Nanobody mutations against a RelE/ParE family toxin

The target is a type II toxin-antitoxin system RelE/ParE family toxin from Alphaproteobacteria.

Target sequence: MAFIDFIARNPMSGDEIPGTGGLRKLRWGVDGKGKRGGARVIYYYYDSAAPIYLLTVYGKSEKADMTPDERKAMSALVTVLKQHIRKKRSKP

Starting nanobody, numbered sequentially: QVQLQESGGGLVQPGGSLRLSCAASGTIIRRSAMGWYRQAPGKERELVASILSSGPENYAESVEGRFTISRDNVKNTLYLQMNSLKPEDTAMYYCRDIYRGSWGQGTQVTVSS

Predicted starting complex, target first:
Amino acid sequence: MAFIDFIARNPMSGDEIPGTGGLRKLRWGVDGKGKRGGARVIYYYYDSAAPIYLLTVYGKSEKADMTPDERKAMSALVTVLKQHIRKKRSKP
Amino acid sequence: QVQLQESGGGLVQPGGSLRLSCAASGTIIRRSAMGWYRQAPGKERELVASILSSGPENYAESVEGRFTISRDNVKNTLYLQMNSLKPEDTAMYYCRDIYRGSWGQGTQVTVSS
Repeated sequence: MAFIDFIARNPMSGDEIPGTGGLRKLRWGVDGKGKRGGARVIYYYYDSAAPIYLLTVYGKSEKADMTPDERKAMSALVTVLKQHIRKKRSKP
Repeated sequence: QVQLQESGGGLVQPGGSLRLSCAASGTIIRRSAMGWYRQAPGKERELVASILSSGPENYAESVEGRFTISRDNVKNTLYLQMNSLKPEDTAMYYCRDIYRGSWGQGTQVTVSS
């Protein structure tokens, strides 16, 4: 799968979303449509030892910028993800 | 237009179980960050459980081990299995498409002896 391979090799290629604690947005072309007809992926990259987490995928014209409430909710998910990653790395 | 419809709430005794459902249209649950929230009288709405497109599932400490979030991608439906229910779980429960900011209308869960 081209997207999964691309993001694994280029985890910082998406634009950081301000105020979210590190979420990134990447535009991805879909089957001959190029970036203009493709999808957008919201993902989180912590470091090379953690998997890349895909939060949501949406179409190009589905969503304008996040509202303050949406940004707060998405930032809360990042906090939970960071805790999840740290717990996985902690020794019993 | 995202539309979310919760169901499965009701009155149950302490220690009982309920399974909430959230049928969705206008969004694909498998591709969305989804959450269950609850709001008890006089309190703010709080996140109870969430699931991301690629995982993982996450839970509030107060429900961890008792509640399970899941989804049926064929039916495009989000679930919350609630076991070992306590009076403190009494609330209106809401399904949310977190990124898109959409909410359902809610389903009431009442845990009372």

All structures, and every judgment that binding rises, falls or holds, are computed rather than measured.

1. The starting nanobody is the template, the design to beat. Its CDR2 Pro56 rests on target Tyr53, Leu81 and His84. In CDR3, Arg96 forms a salt bridge with target Asp69, while Tyr99 lies against target Ile42, Thr56, Tyr58, Lys63, Met66 and Met74 and hydrogen-bonds to Tyr58. Is p.Pro56Gly/p.Arg96Lys/p.Tyr99Asp predicted to bind at least as well as the template? Result: No, it falls far short, with no reliable bound structure. Putting a carboxylate among largely nonpolar neighbours may be costly, but this trial cannot separate the mutations.

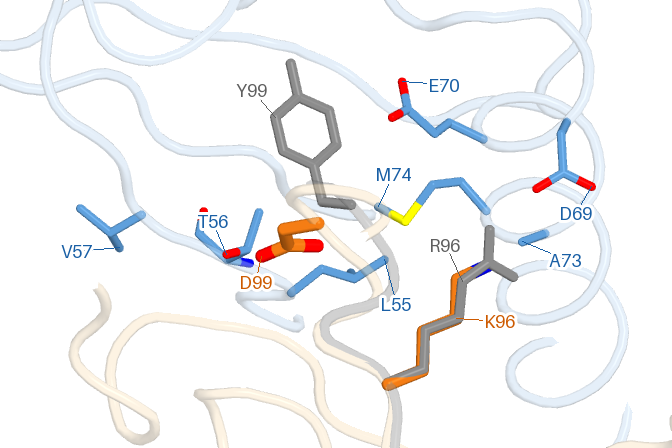
p.Tyr99Asp and p.Arg96Lys laid onto the earlier design's pose near target Thr56, Asp69 and Met74, with old side chains gray, new ones orange and target residues blue. Each close-up shows one of several predicted models, with close polar atoms joined by dashes; only those that persist from model to model count as bonds in the text.

2. Binder Ser54 in CDR2 touches and hydrogen-bonds to target Leu54. Binder Tyr99 occupies the pocket around target Ile42 and Met74, and binder Arg100 bonds to target Glu62 and the Val57 backbone. Which way does predicted binding move with p.Ser54Asn/p.Tyr99Lys/p.Arg100Gln? Result: Steeply downward, and the nanobody's placement becomes uncertain. Losing the aromatic ring or the charge that pairs with Glu62 could each contribute.

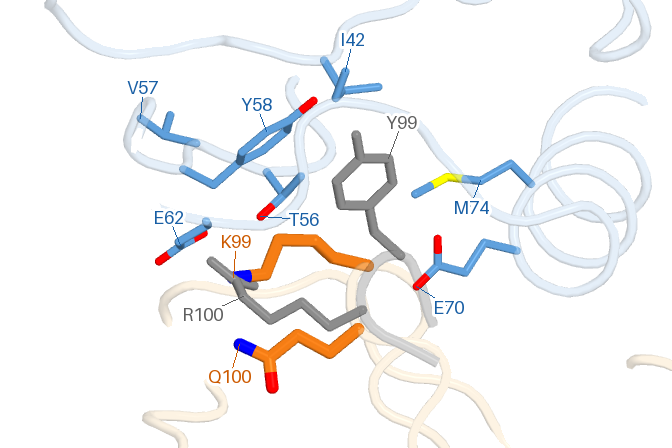
p.Tyr99Lys and p.Arg100Gln beside target Ile42, Tyr58, Glu62 and Met74.

3. Binder Ser54 holds the backbone of target Leu54, a strand residue, through both its own backbone and its hydroxyl. Is p.Ser54Asp expected to enhance or reduce affinity? Result: It is expected to reduce it greatly in this template, and no dependable complex emerges. Aspartate adds charge but can still accept hydrogen bonds, so the known contacts leave the loss unexplained.

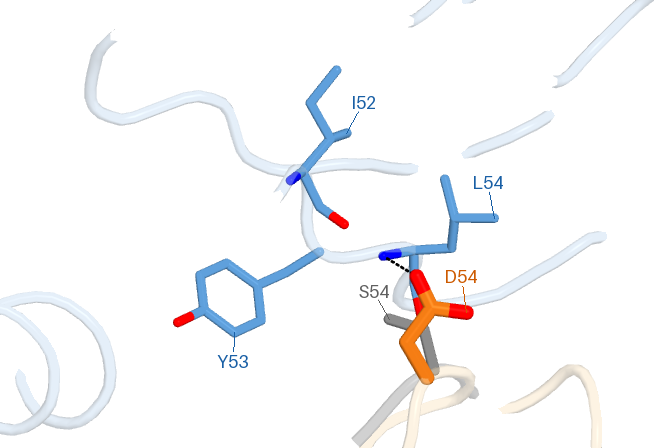
p.Ser54Asp with target Ile52, Tyr53 and Leu54.

4. Binder Ser32 in CDR1 only brushes target Leu55 and Thr56, and binder Gly55 in CDR2 grazes target Tyr53. Would p.Ser32Asn/p.Gly55Asn be a stronger or weaker candidate? Result: Much weaker, the prediction suggests, with no clear binding arrangement. Such light contacts explain little, though either small residue may help shape its loop.

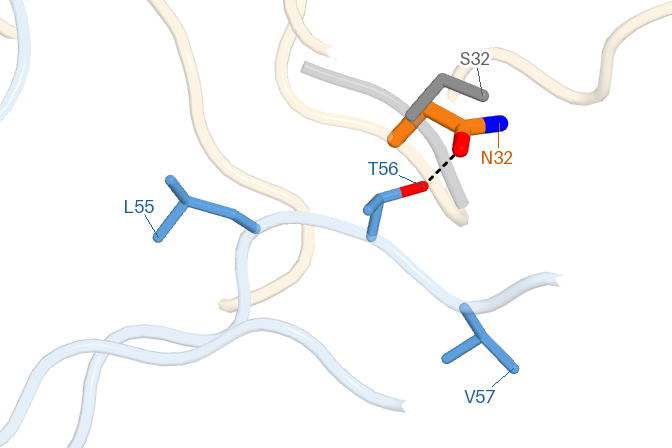
p.Ser32Asn next to target Leu55, Thr56 and Val57.

5. Binder Ser53 in CDR2 pairs backbone to backbone with target Leu54 and Leu55 and leans on Leu54. Binder Arg96 pairs with target Asp69, and Gly101 in CDR3 just reaches target Glu70. Does p.Ser53Gln/p.Arg96His/p.Gly101Ala bring stronger predicted binding? Result: No, it weakens sharply, leaving the complex unresolved. Crowding at the strand and a lost salt bridge are both plausible causes.

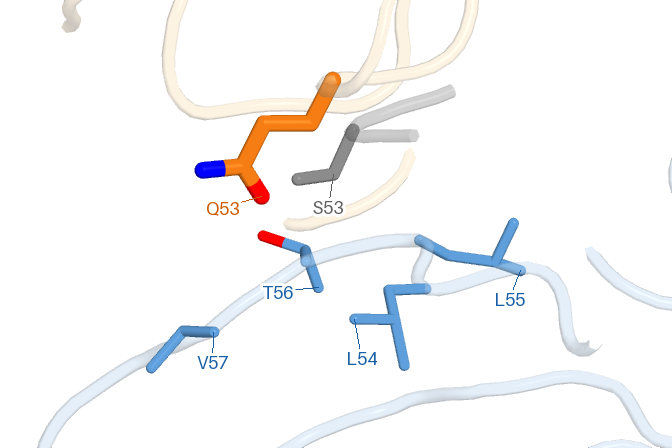
p.Ser53Gln alongside target Leu54 through Val57.

6. Binder Gly55 makes only glancing contact with target Tyr53. Does p.Gly55Leu at least equal the template in predicted binding? Result: No, it misses by a wide margin and has no trustworthy placement. Glycine can adopt backbone angles unfavorable to other residues, and this CDR2 turn may depend on that freedom.

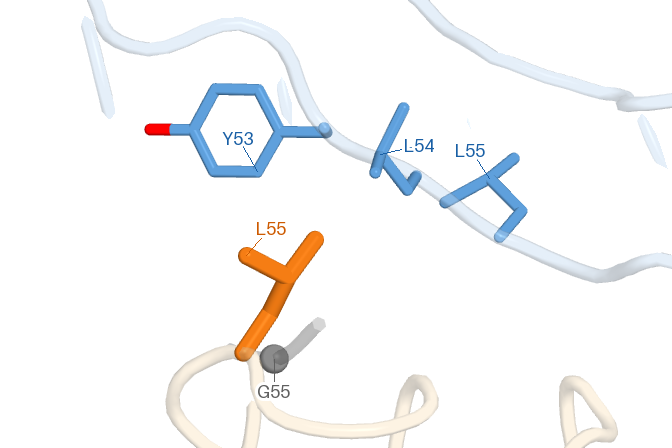
p.Gly55Leu near target Tyr53, Leu54 and Leu55.

7. Binder Ser53 sits where the nanobody's backbone meets that of target Leu54 and Leu55. In which direction does modelled binding go with p.Ser53Leu? Result: Far downward, without a convincing bound structure. Backbone pairing needs a close approach, which a bulky side chain probably obstructs.

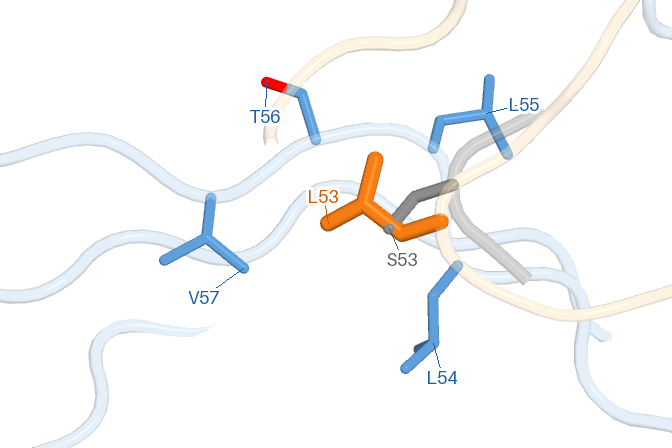
p.Ser53Leu against the target strand from Leu54 to Val57.

8. Binder Ser53 touches target Leu54, but its hydrogen bonds to the target use only backbone atoms. Is p.Ser53Ala expected to be affinity-enhancing or affinity-reducing? Result: It is expected to be enhancing, and the variant becomes the template. Ala53 keeps the pairing with target Leu54 and Leu55 and still touches Leu54. Unchanged contacts do not explain the gain, but a methyl group may suit a tight spot where a hydroxyl has no target partner.

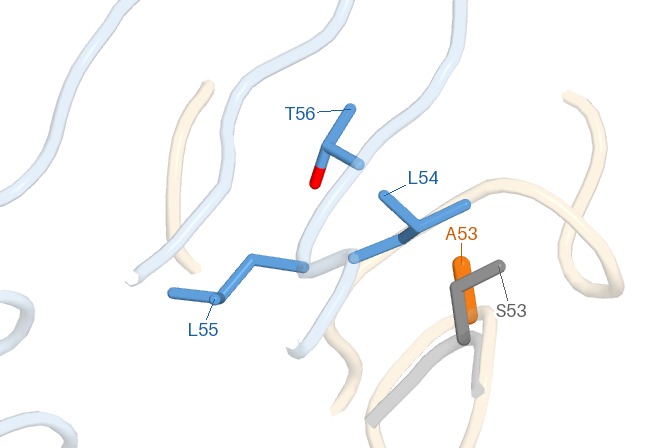
p.Ser53Ala beside target Leu54, Leu55 and Thr56.

9. Binder Leu52 in CDR2 nestles against target Leu55 and Leu81, binder Gly55 skims target Tyr53, and binder Arg96 pairs with target Asp69. Would p.Leu52Ile/p.Gly55Glu/p.Arg96Thr make a stronger or weaker candidate? Result: It is predicted to be far weaker, with no settled way of binding. Replacing Gly55 is a suspect, given trial 6, but the altered branching at 52 and lost charge at 96 may also matter.

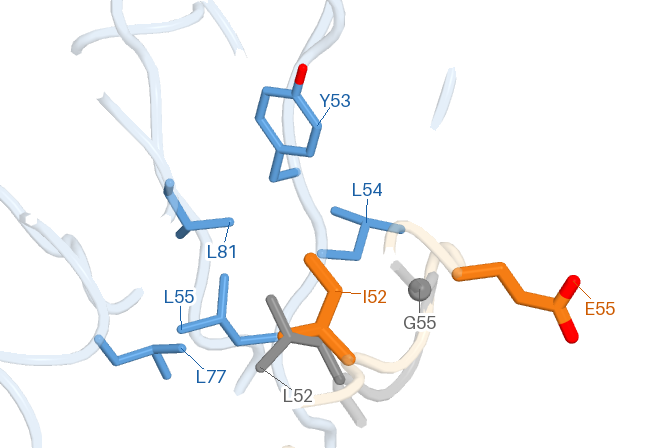
p.Leu52Ile and p.Gly55Glu with target Tyr53, Leu55, Leu77 and Leu81.

10. In the current template, binder Tyr99 contacts target Ile42, Tyr58, Lys63, Met66 and Met74. Does p.Tyr99Arg strengthen computed binding? Result: No, binding is predicted to weaken. Arg99 keeps target Met66 and Met74, reaches Thr56, hydrogen-bonds to the Lys63 backbone and forms a salt bridge with Glu70, but leaves Ile42 and Tyr58. The new polar bonds apparently do not make up for a ring that fits the pocket.

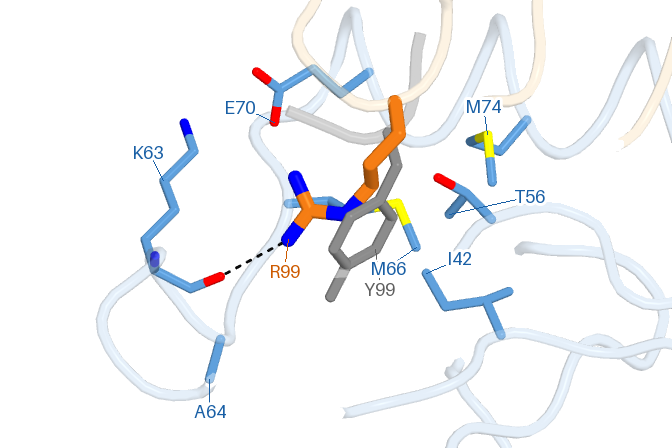
p.Tyr99Arg among target Ile42, Thr56, Lys63, Met66, Glu70 and Met74.

11. Binder Leu52 spans Leu55 on the target's strand and Leu81 on its helix. Does p.Leu52Gly meet the template's standard of predicted binding? Result: No, it falls well below it, and no credible complex forms. Removing the side chain probably leaves a gap in this hydrophobic cluster and loosens CDR2.

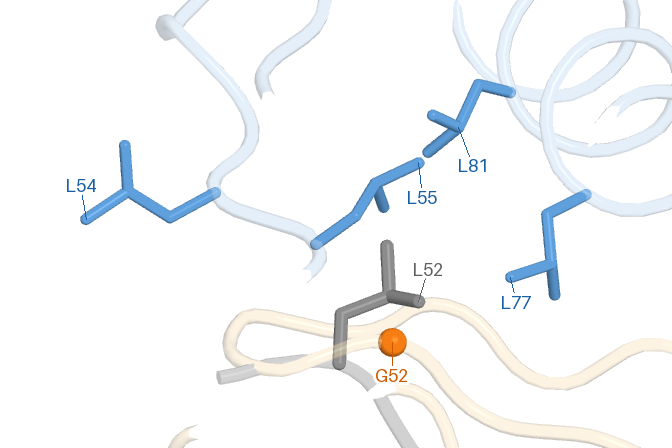
p.Leu52Gly facing target Leu54, Leu55, Leu77 and Leu81.

12. Binder Leu52's partners, target Leu55 and Leu81, are both nonpolar. Where does predicted binding head with p.Leu52Gln? Result: Sharply downward, with the nanobody's position left in doubt. Glutamine is similar in size, but its amide finds no hydrogen-bond partner in leucine side chains. Together with trial 11, this suggests that the site needs nonpolar bulk.

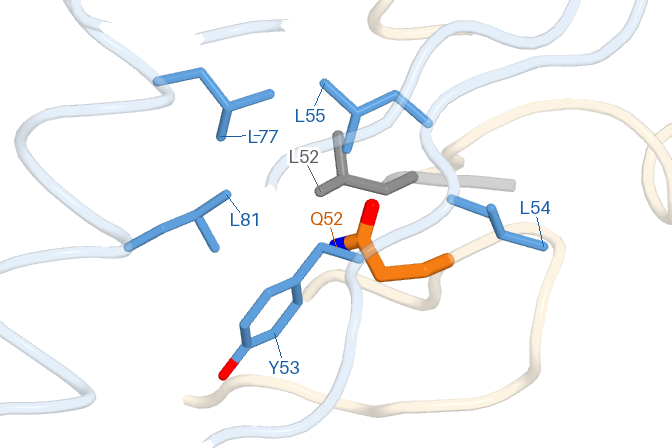
p.Leu52Gln near target Tyr53, Leu55, Leu77 and Leu81.

13. Binder Gly101 makes only faint contact with target Glu70. Is p.Gly101Arg expected to raise or lower affinity? Result: It is expected to lower it greatly, and no reliable placement is found. Although the neighbouring target residues are acidic, any attraction seems outweighed by a lack of room or by CDR3's need for glycine's flexibility.

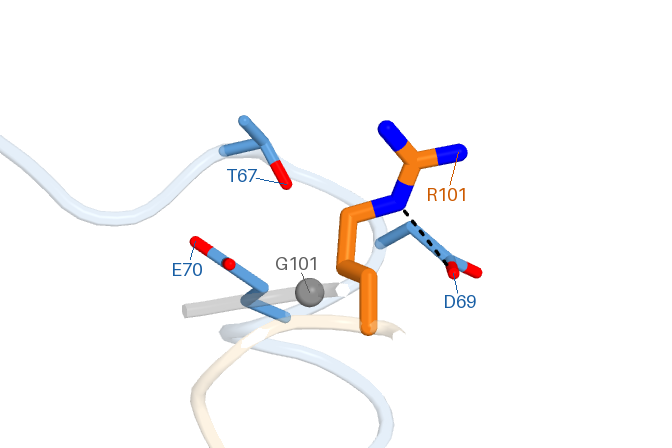
p.Gly101Arg by target Thr67, Asp69 and Glu70.

14. Binder Arg31 in CDR1 lies on target Val57 and pairs with its backbone, while binder Tyr99 fills the pocket around target Ile42, Tyr58 and Met74. Would p.Arg31Thr/p.Tyr99His be a stronger or weaker candidate? Result: Stronger, by prediction, and it becomes the template. Thr31 gives up packing against target Val57 but keeps the pairing, and its backbone also bonds to target Thr56. His99 retains all of tyrosine's packing partners and adds target Thr56. A compact ring may suit the pocket and threonine favors strand geometry, but neither mutation can be credited alone.

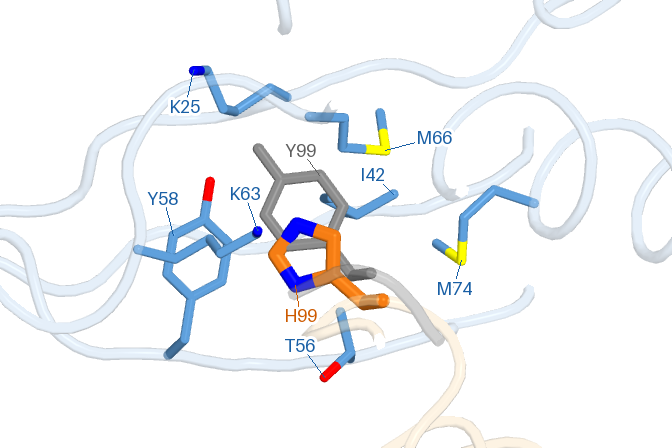
p.Tyr99His amid target Ile42, Thr56, Tyr58, Lys63, Met66 and Met74.

15. Binder Ala33 in CDR1 pairs with the backbone of target Leu55, and binder Ser54 bonds to target Leu54. Does p.Ala33Leu/p.Ser54Asp produce stronger modelled binding? Result: No, it weakens greatly, with no dependable bound structure. Leucine may crowd the paired backbones, but p.Ser54Asp also fares poorly alone in trial 3, so the cause is ambiguous.

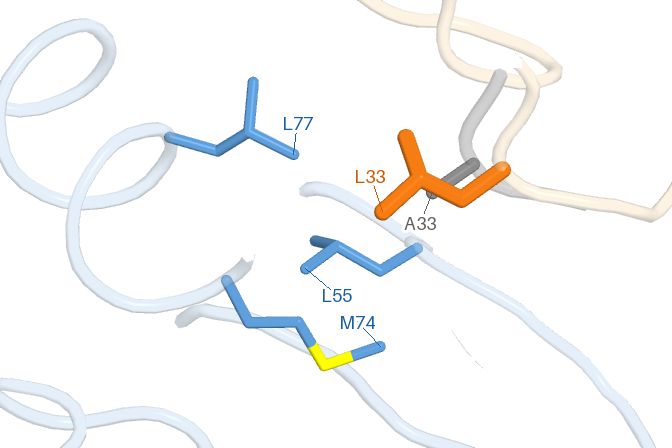
p.Ala33Leu next to target Leu55, Met74 and Leu77.

16. Binder Ser50 in CDR2 lightly touches target Leu77, and binder Arg100 forms a salt bridge with target Glu62. Is p.Ser50Ala/p.Arg100Phe predicted to match or beat the template? Result: No, it falls far short. Ala50 remains peripheral, and Phe100 rests on target Tyr58 and Glu62 without the salt bridge. CDR2 contacts also shift: binder Leu52 trades target Leu81 for Tyr53, and binder Asn58 gains target Leu81. Target Leu54 loses packing from binder Ala53 and backbone pairing with binder Ser54. The lost charge pair and disturbed strand may both contribute.

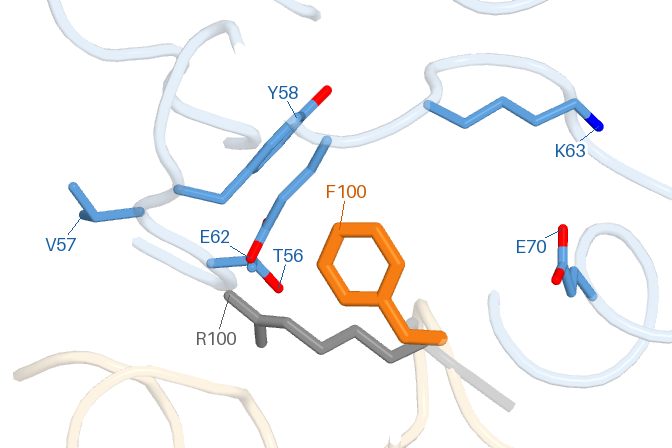
p.Arg100Phe near target Val57, Tyr58, Glu62 and Lys63.

17. Binder Gly101 sits at the fringe of target Glu70. Which way does computed binding move with p.Gly101Ala? Result: Downward. Ala101 now presses on target Glu70, but the added contact brings no net benefit. As with arginine in trial 13, the likely explanation is that this position has little room or needs a flexible backbone.

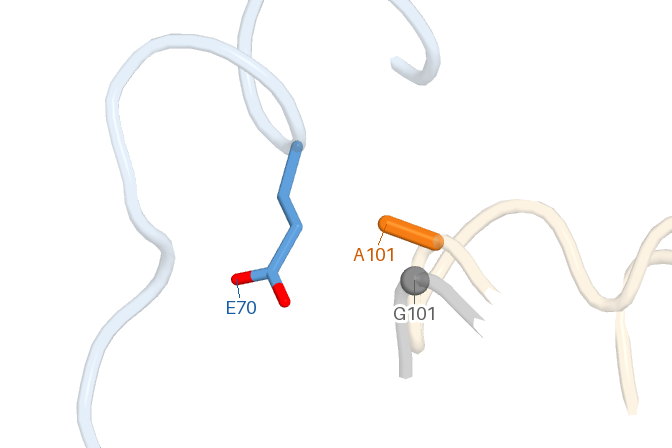
p.Gly101Ala with target Glu70.

18. Binder Pro56 lies against target Tyr53, Leu81 and His84. Is p.Pro56Thr expected to enhance or reduce affinity? Result: It is expected to do neither, and the template stays. Thr56 keeps only the contact with target Tyr53, which suggests that proline's ring and its helix contacts are dispensable here.

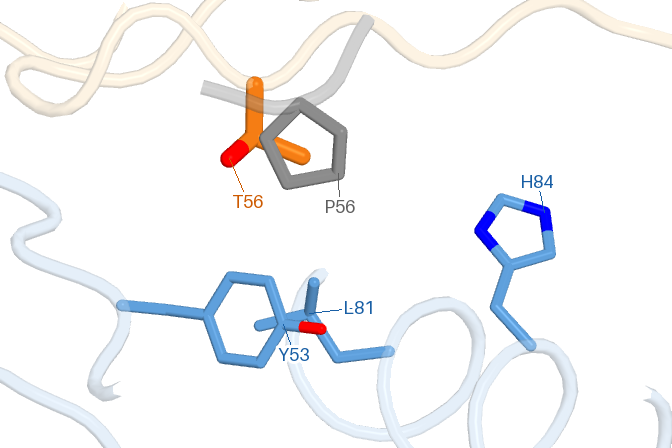
p.Pro56Thr beside target Tyr53, Leu81 and His84.

19. Binder Ser54 bonds to target Leu54, binder Pro56 meets target Tyr53, Leu81 and His84, and binder Asn58 in CDR2 touches target Val80. Would p.Ser54Asp/p.Pro56Thr/p.Asn58Leu be a stronger or weaker candidate? Result: It is predicted to be stronger and becomes the template. Asp54 keeps serine's contacts, Thr56 touches target Tyr53 and His84, and Leu58 lies on target Leu77, Leu81 and His84. Binder Ala33 and framework Leu47 gain packing on target Leu55 and Leu77, respectively, while binder Leu52 loses target Leu81 and binder Ala53 loses its packing on target Leu54. Leucine plausibly suits this hydrophobic helix face, but it is never tested alone. Aspartate at 54 is evidently acceptable in this setting, despite trials 3 and 15.

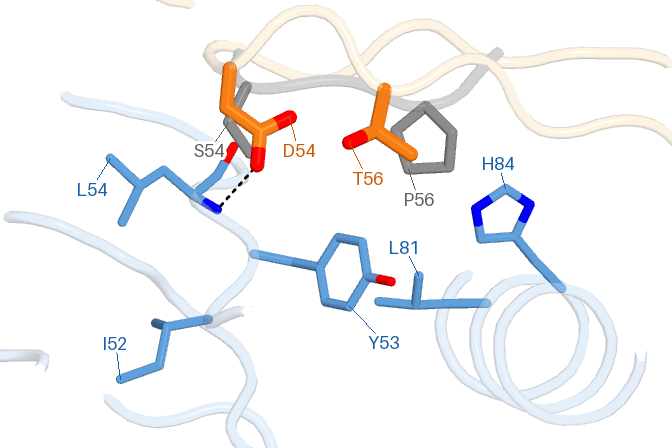
p.Ser54Asp and p.Pro56Thr with target Tyr53, Leu54, Leu81 and His84.

The best design carries p.Arg31Thr/p.Ser53Ala/p.Ser54Asp/p.Pro56Thr/p.Asn58Leu/p.Tyr99His. It is predicted to bind far better than the starting nanobody, with a confidently modelled interface.

Final sequence: QVQLQESGGGLVQPGGSLRLSCAASGTIIRTSAMGWYRQAPGKERELVASILADGTELYAESVEGRFTISRDNVKNTLYLQMNSLKPEDTAMYYCRDIHRGSWGQGTQVTVSS

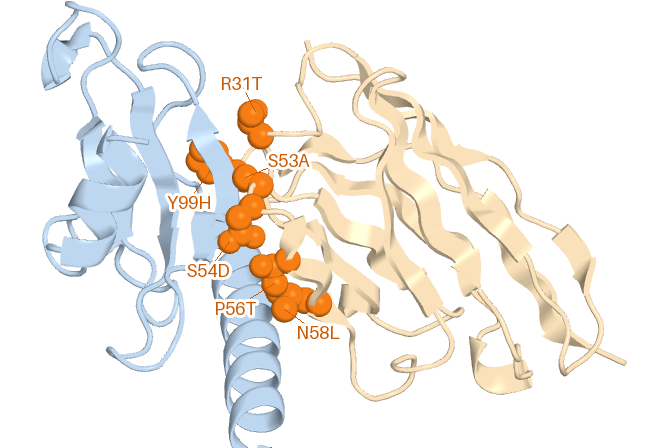
The whole final complex, with the target pale blue, the binder pale orange and side chains that differ from the start as orange spheres.

What does this target want from a binder? The predictions favor backbone pairing with its strand from Leu54 to Val57, supplied by binder positions 31, 33, 53 and 54. Alanine is preferred at 53, while 54 takes serine or, in the right setting, aspartate. They also favor hydrophobic cover for target Leu55 and the helix face bearing Met74, Leu77 and Leu81, provided by binder Leu47, Leu52, Leu58 and Ile98. Binder position 56 accepts proline or threonine, and 99 does best with a ring, histidine or tyrosine, in the pocket around target Ile42, Tyr58 and Met74.

In the final model, binder Arg96, Arg100 and framework Glu64 form salt bridges with target Asp69, Glu62 and Lys87, respectively. These look worth keeping, though none is tested alone. The predictions disfavor bulk at binder position 53, glycine or glutamine at 52, a strongly charged side chain at 99, and replacing Gly55 or Gly101, however little those glycines touch the target.